Interviewer: The target is Protein MtfA from Planctomycetaceae: MWKFLQSMIQPSDKSVPLPQEWQKILEANVPYRDSLNREQQERLDVGIRHFVEHKYWEGCNGLTVTDEHRVTIAGHALRLTLGFDDDHFDDVKTILLYPATYQAATKDHMGSGVVVEGQSTRLGEAWYNGPVILSWSDIQSEIRAKRRTRNVILHEFAHLLDFRNGRDADGVPPIESQADAERWLTVMAEDFARLCSECGSRRRPVLDCYGSTNRAEFFAVATEAFFEMPFELRRDWPDLYTEFRRFYQQNPLQVR

The starting minibinder is: REMTLDELFERVNELFAEFKANEDDEPEARAIHAEAQAVNAEFRERLAAGAERGEFTDDEIREFVRQQNRLRRGLYGFYRRLN

This is the structural model for those sequences.
Amino acid sequence: MWKFLQSMIQPSDKSVPLPQEWQKILEANVPYRDSLNREQQERLDVGIRHFVEHKYWEGCNGLTVTDEHRVTIAGHALRLTLGFDDDHFDDVKTILLYPATYQAATKDHMGSGVVVEGQSTRLGEAWYNGPVILSWSDIQSEIRAKRRTRNVILHEFAHLLDFRNGRDADGVPPIESQADAERWLTVMAEDFARLCSECGSRRRPVLDCYGSTNRAEFFAVATEAFFEMPFELRRDWPDLYTEFRRFYQQNPLQVR
Amino acid sequence: REMTLDELFERVNELFAEFKANEDDEPEARAIHAEAQAVNAEFRERLAAGAERGEFTDDEIREFVRQQNRLRRGLYGFYRRLN
Repeated sequence: MWKFLQSMIQPSDKSVPLPQEWQKILEANVPYRDSLNREQQERLDVGIRHFVEHKYWEGCNGLTVTDEHRVTIAGHALRLTLGFDDDHFDDVKTILLYPATYQAATKDHMGSGVVVEGQSTRLGEAWYNGPVILSWSDIQSEIRAKRRTRNVILHEFAHLLDFRNGRDADGVPPIESQADAERWLTVMAEDFARLCSECGSRRRPVLDCYGSTNRAEFFAVATEAFFEMPFELRRDWPDLYTEFRRFYQQNPLQVR
Repeated sequence: REMTLDELFERVNELFAEFKANEDDEPEARAIHAEAQAVNAEFRERLAAGAERGEFTDDEIREFVRQQNRLRRGLYGFYRRLN
């Protein structure tokens, strides 16, 4: 009896392995996890359980949300925050999942983007508190691709890091040091201008030309390349790679 | 006459429908997508400026941000189908 009570007093279930079904999903859909050392995998798995359990998940347009959806999204999203202390995107409350690539816009403003926060009077707060919207067909196509060069989960969650600055989506995530922020702005301005120039020519840069749309999209596209094509990014965009290593506190080319 | 935010939102959705109707004509689809991006950029600028000037209620800002997220997601989704 009292041994049972002692086990109930134990802190978190971090020693409990993920369900076998979740481990199969991670092996199939989240391949970078296999390259992590044991400590990193354990931290990731704790974060995945937390993320899955603490979000409101809404399936849209007839989609029923499953563990494959939730675990896949969590595994990719939490790659962005692996270098941050205890950051599981707790600031993200709601995930809306659509089955198809195209989301038909509707005139009724209901059924999407449930806002749980009471009062937001600023544009930045409305962006920050809004739901994350994903298309499962986009995610599936990227998992199934012969060569992964895009990651819509990283793309959308990178925008959330951008929004954390408390302003507009401007391609500048929260950066603590003034010197680091100034260097970031300089490198991003130069490399954004370079991408715009190359995409206006016949060049095929390693950074997707969608990143030439604006600074926020540049940050999101560069984030995808940093994690999915790190060798090519460092080779062709070394200053950008250095800034992203510093910001994410990760080096995708140096597996531990 | 300058379009309202709701009219800009509807214009981008019309362009999404035009994109889908012309998807097999790559130069036309790209031109339609580029126009949709330009209209969306105006939506973003007008929303930011109006919010700064206090022209919108909290409920309006929340709704316009939801609209912007849908436009942004649609623009990215259609771009991916071209590329």

Designer: Structures and outcomes here are all computed, so each verdict rests on a predicted interface rather than a measurement.

Interviewer: The first trial puts arginine in place of Tyr76, in the binder's third helix. What happens?

Designer: The calculation strongly disfavors it. Tyr76 rests against the target's Val152, His155 and Tyr210, whereas with arginine the binder cannot be placed reliably. That helical surface probably suits an aromatic ring better than a flexible, charged chain.

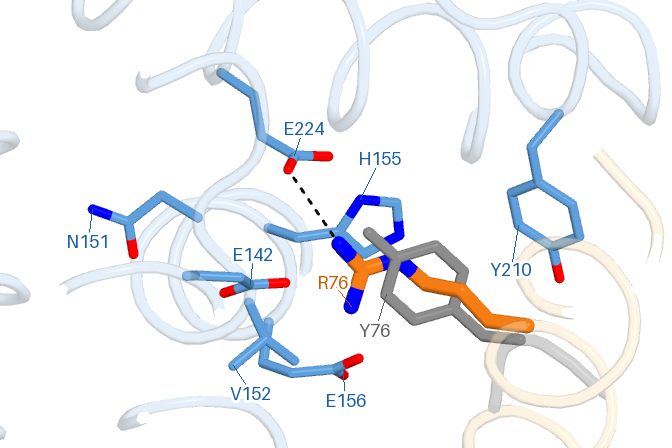
Arginine (orange) in place of binder Tyr76 (gray), with target residues including Val152, His155 and Tyr210 in blue. Dashes in these pictures mark polar contacts in a single prediction; a bond that most other predictions lack is treated as absent in the text.

Interviewer: What about proline in place of Phe9 in the first helix, with phenylalanine in place of Arg70 in the third?

Designer: The pair is predicted to boost binding greatly, and this becomes the parent sequence, on which further changes are made. Arg70 only grazes the target, while Phe70 nestles among target Leu96, Tyr98, Ala104, Met110 and Ile133. Position 9 has little contact either way, and binder Glu10 loses its salt bridge to target Lys107. Covering that hydrophobic patch is the likely benefit, though the two changes aren't separated.

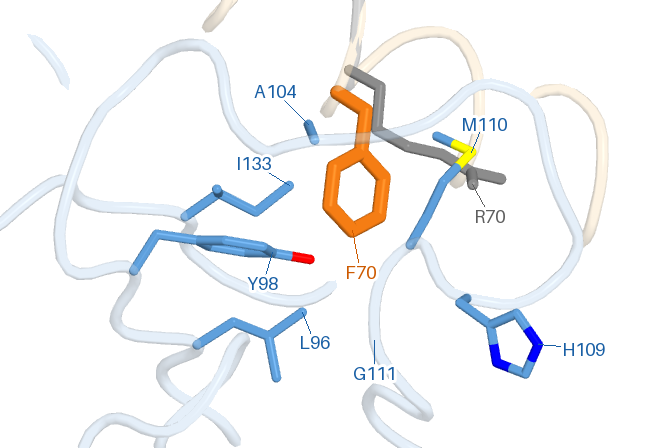
Phenylalanine in place of Arg70, with target Leu96, Tyr98, Met110 and Ile133.

Interviewer: And tyrosine in place of Arg44 in the second helix, plus threonine in place of Arg81 in the third?

Designer: That is predicted to diminish binding. Arg44's hydrogen bond to the backbone of target Ala169 disappears, as does Arg81's to target Tyr102. Neither replacement makes much contact, so either loss could matter.

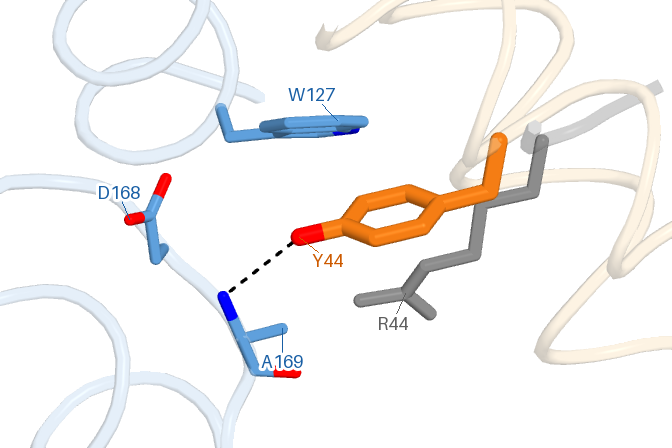
Tyrosine in place of Arg44, with target Trp127, Asp168 and Ala169.

Interviewer: How does histidine in place of Asp58 fare, alongside tyrosine in place of the binder's terminal Asn83?

Designer: The calculation disfavors them. Position 58 trades packing against target Thr121 for hydrogen bonds to the target backbone from Gly118 to Ser120. Position 83 keeps its backbone bond to target Arg150. These contacts don't explain the decline.

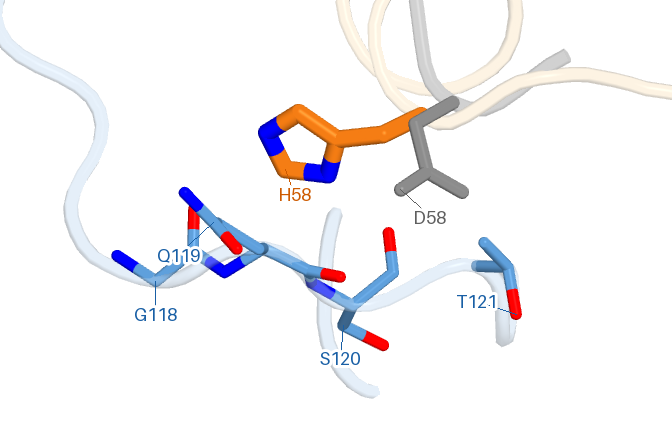
Histidine in place of Asp58, with target Gly118, Gln119, Ser120 and Thr121.

Interviewer: What does proline in place of Arg72 do in the third helix?

Designer: It is predicted to diminish binding sharply. Arg72 forms a salt bridge with target Glu156 and a hydrogen bond with target His159; with proline, no dependable bound arrangement emerges. Proline can supply neither interaction and may also distort the helix.

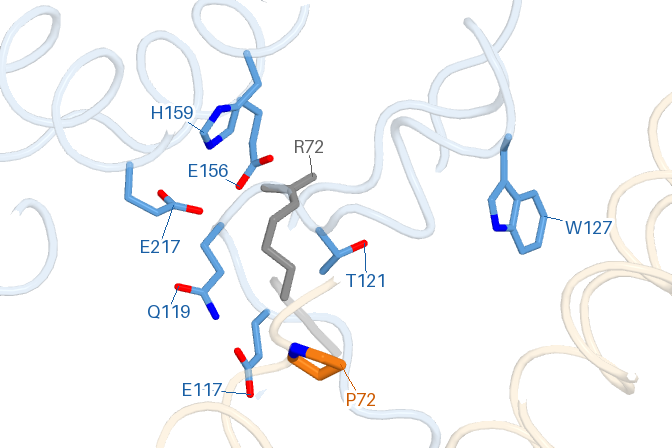
Proline in place of Arg72, with target Trp127, Glu156 and His159.

Interviewer: And valine in place of Arg66, in the same helix?

Designer: It is favored by the calculation and joins the parent sequence. Arginine merely brushes target Met110, but valine sits against both Met110 and Pro131, and binder Gln67 now reaches that methionine too. A compact, nonpolar side chain seems to suit these nonpolar loop residues.

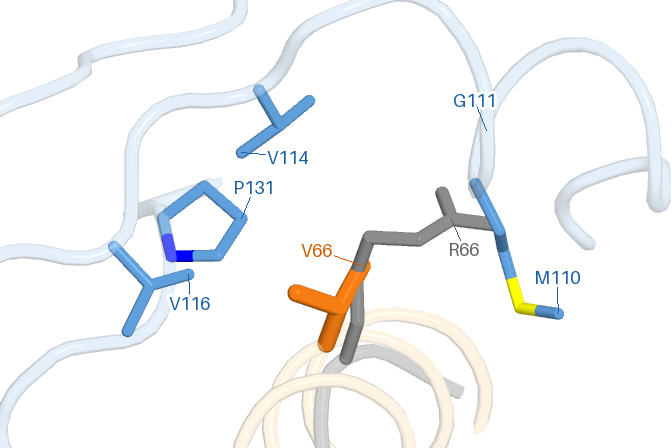
Valine in place of Arg66, with target Met110, Val114 and Pro131.

Interviewer: Nearby, what comes of phenylalanine in place of Gln68 with arginine in place of Asn69?

Designer: They are strongly disfavored by the calculation. Position 68 still touches target Trp127, and Arg69 adds backbone bonds to target Trp127 and Gly130. However, binder Phe70 loses target Leu96, and binder Arg73 loses its bond to target Ile133. The extra bulk may shift the helix.

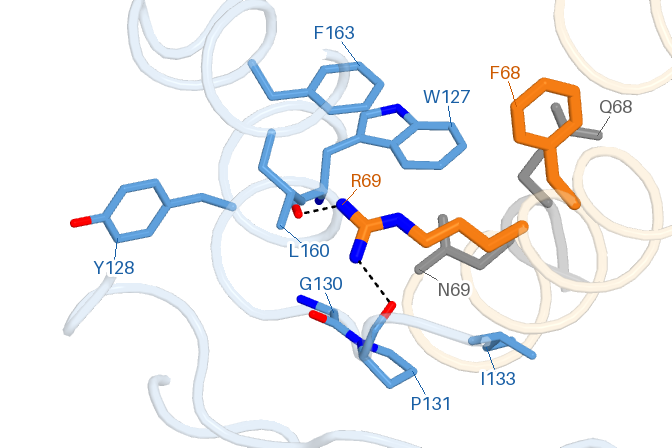
Phenylalanine in place of Gln68 and arginine in place of Asn69, with target Trp127, Gly130 and Pro131.

Interviewer: What about glutamate in place of Arg62 and isoleucine in place of Phe70?

Designer: Together they are predicted to diminish binding greatly. Glu62 gives up arginine's contacts with target Val116 and Gly118. Of the ring's broad patch, Ile70 retains only target Ala105 and Ile133. Being hydrophobic may not suffice at 70, but either change could be responsible.

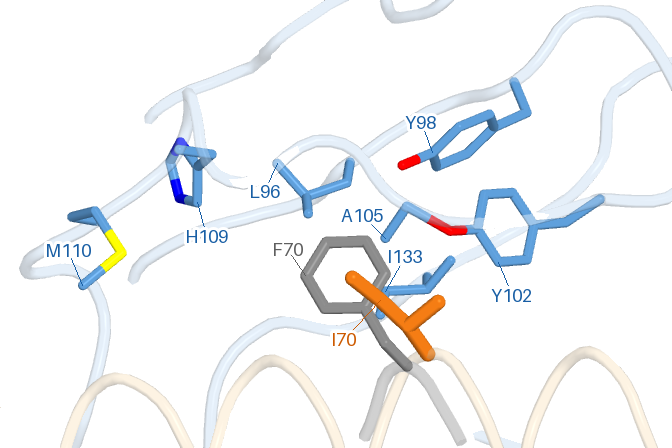
Isoleucine in place of Phe70, with target Leu96, Tyr98, Ala105 and Ile133.

Interviewer: And phenylalanine in place of Leu47 in the second helix, with serine in place of Gly74 in the third?

Designer: Predicted binding is essentially unchanged, so neither is kept. Ser74 gains a hydrogen bond to the backbone of target Gln103, and Phe47 skims target Leu123. Added contacts need not bring a net benefit.

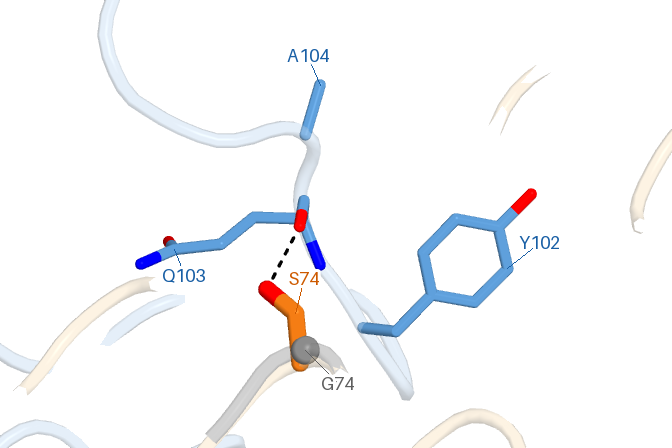
Serine in place of Gly74, with target Tyr102, Gln103 and Ala104.

Interviewer: How about methionine in place of Gln67?

Designer: The calculation is indifferent, and glutamine stays. Methionine drops the contact with target Met110, which is either dispensable or offset by new contacts from binder Asn13 and Leu47.

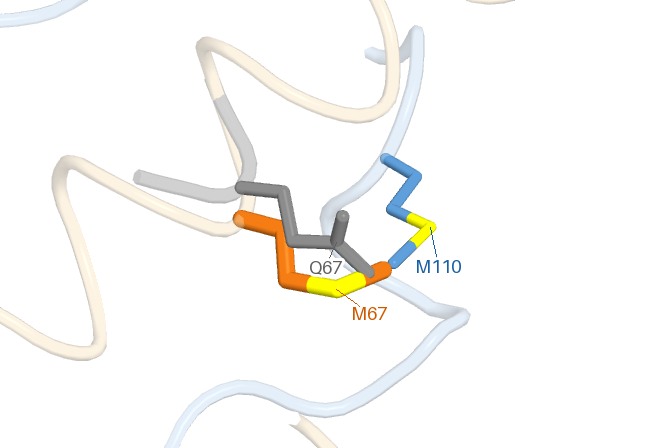
Methionine in place of Gln67, with target Met110.

Interviewer: In the second helix, what follows from lysine in place of Gln37?

Designer: It is predicted to diminish binding. A hydrogen bond to target Tyr210 gives way to one with target Thr213, while binder Phe70 and Arg73 stop packing against target Tyr102. The new bond apparently doesn't repay those losses.

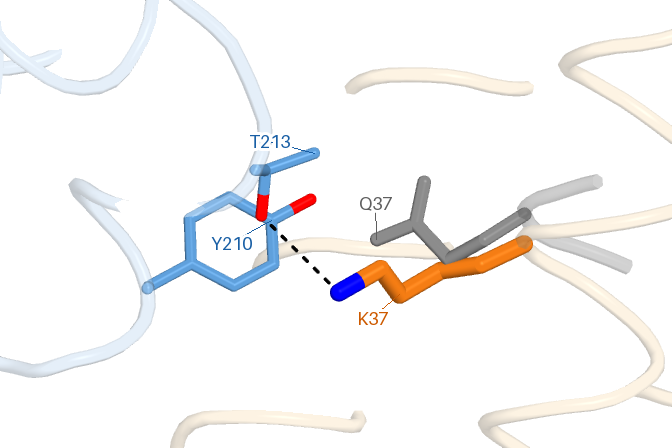
Lysine in place of Gln37, with target Tyr210 and Thr213.

Interviewer: And glutamate in place of Asp58?

Designer: The prediction hardly moves, and the parent sequence stands. Both acids only skirt the target around Ser120, so a longer chain with the same charge plausibly matters little.

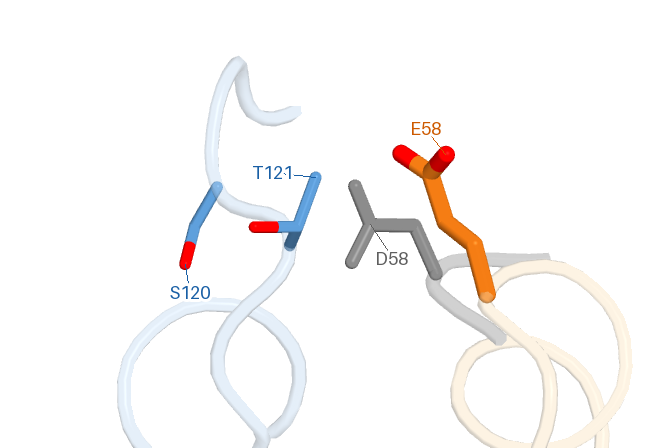
Glutamate in place of Asp58, with target Ser120 and Thr121.

Interviewer: What happens with glycine in place of Phe70 and valine in place of Tyr79?

Designer: The calculation heavily disfavors the pair. Glycine leaves the hydrophobic patch nearly untouched. Val79 still meets target Tyr210 but lacks tyrosine's hydrogen bonds to that residue's backbone and to target Asp208. Both losses may contribute, as may glycine's tendency to loosen helices.

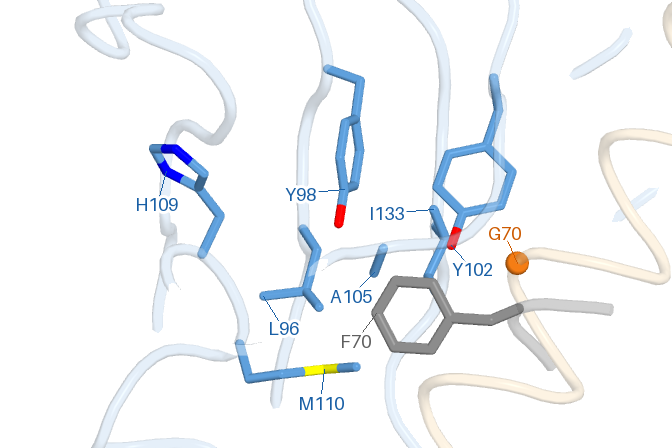
Glycine in place of Phe70, with target Leu96, Tyr98, Tyr102 and Ile133.

Interviewer: And lysine in place of Gln67 with leucine in place of Phe70?

Designer: These are predicted to diminish binding. Lys67 loses target Met110, and Leu70 keeps only target Ile133. Since methionine at 67 sheds the same contact without cost, the missing ring is the likelier cause, though lysine's charge could matter.

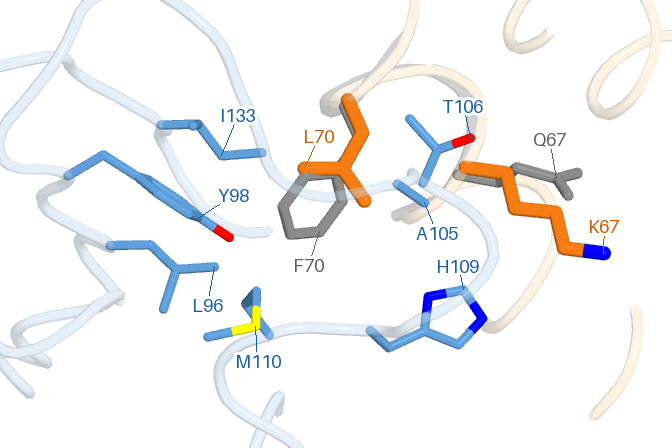
Lysine in place of Gln67 and leucine in place of Phe70, with target Tyr98, Met110 and Ile133.

Interviewer: What does tyrosine in place of Arg44 do alone?

Designer: It is disfavored by the calculation. In this parent sequence, Arg44 lightly touches target Ala169. Tyrosine instead leans on target Leu123 and Trp127, while binder Gln37, Arg73 and Arg81 lose contacts, perhaps because accommodating the ring shifts the binder.

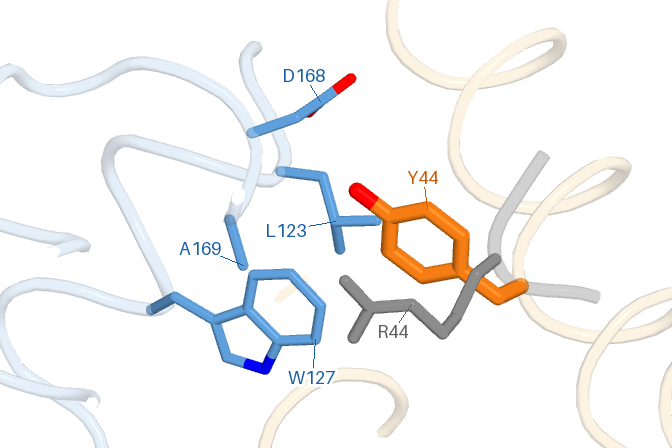
Tyrosine in place of Arg44, with target Leu123, Trp127 and Ala169.

Interviewer: And serine in place of Arg73, in the third helix?

Designer: That is predicted to boost binding and is carried forward. Serine keeps the hydrogen bond to the backbone of target Ile133 while giving up salt bridges to target Asp138 and Glu156, and binder Arg72 gains contact with target Phe163. A small polar residue may supply the useful bond with less crowding.

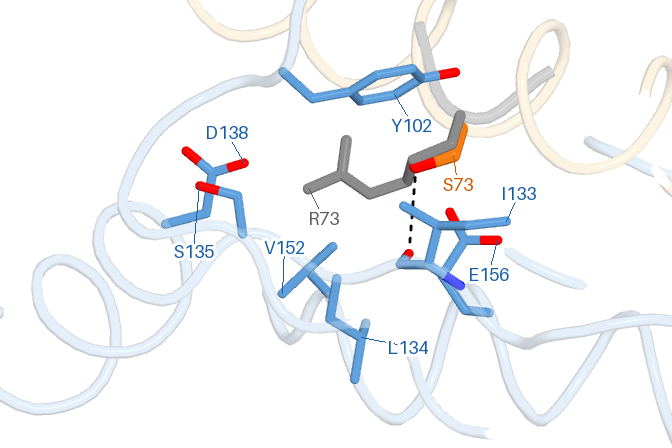
Serine in place of Arg73, with target Ile133, Asp138 and Glu156.

Interviewer: Which design ranks best overall?

Designer: The one carrying Pro9, Val66, Phe70 and Ser73. It is strongly favored by the calculation over the start, and its interface is confidently predicted: REMTLDELPERVNELFAEFKANEDDEPEARAIHAEAQAVNAEFRERLAAGAERGEFTDDEIREFVVQQNFLRSGLYGFYRRLN

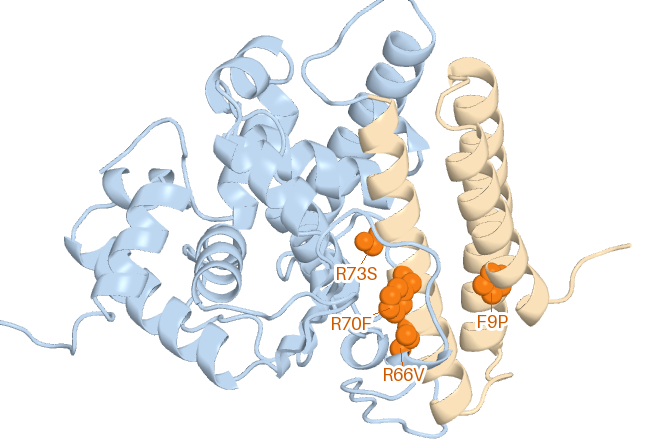
The final complex, with the target pale blue, the binder pale orange and side chains that differ from the start as orange spheres.

Interviewer: So what does this target want from a binder?

Designer: The predictions favor an interface carried mainly by the third helix. They point to an aromatic ring at binder position 70, against target Leu96, Tyr98 and Ile133, although that position never changes alone. They favor compact, nonpolar valine at 66 beside target Met110 and Pro131, arginine at 72 facing target Glu156, small polar serine at 73, and tyrosine at 76 against target His155 and Tyr210. Binder Gln37 and Arg44 look worth keeping, as does Tyr79, with less certainty.

They disfavor proline at 72, arginine at 76, added bulk at 68 and 69 together, and every variant that gives up Phe70. Extra hydrogen bonds or salt bridges do not reliably boost predicted binding, so each is best judged by what it displaces.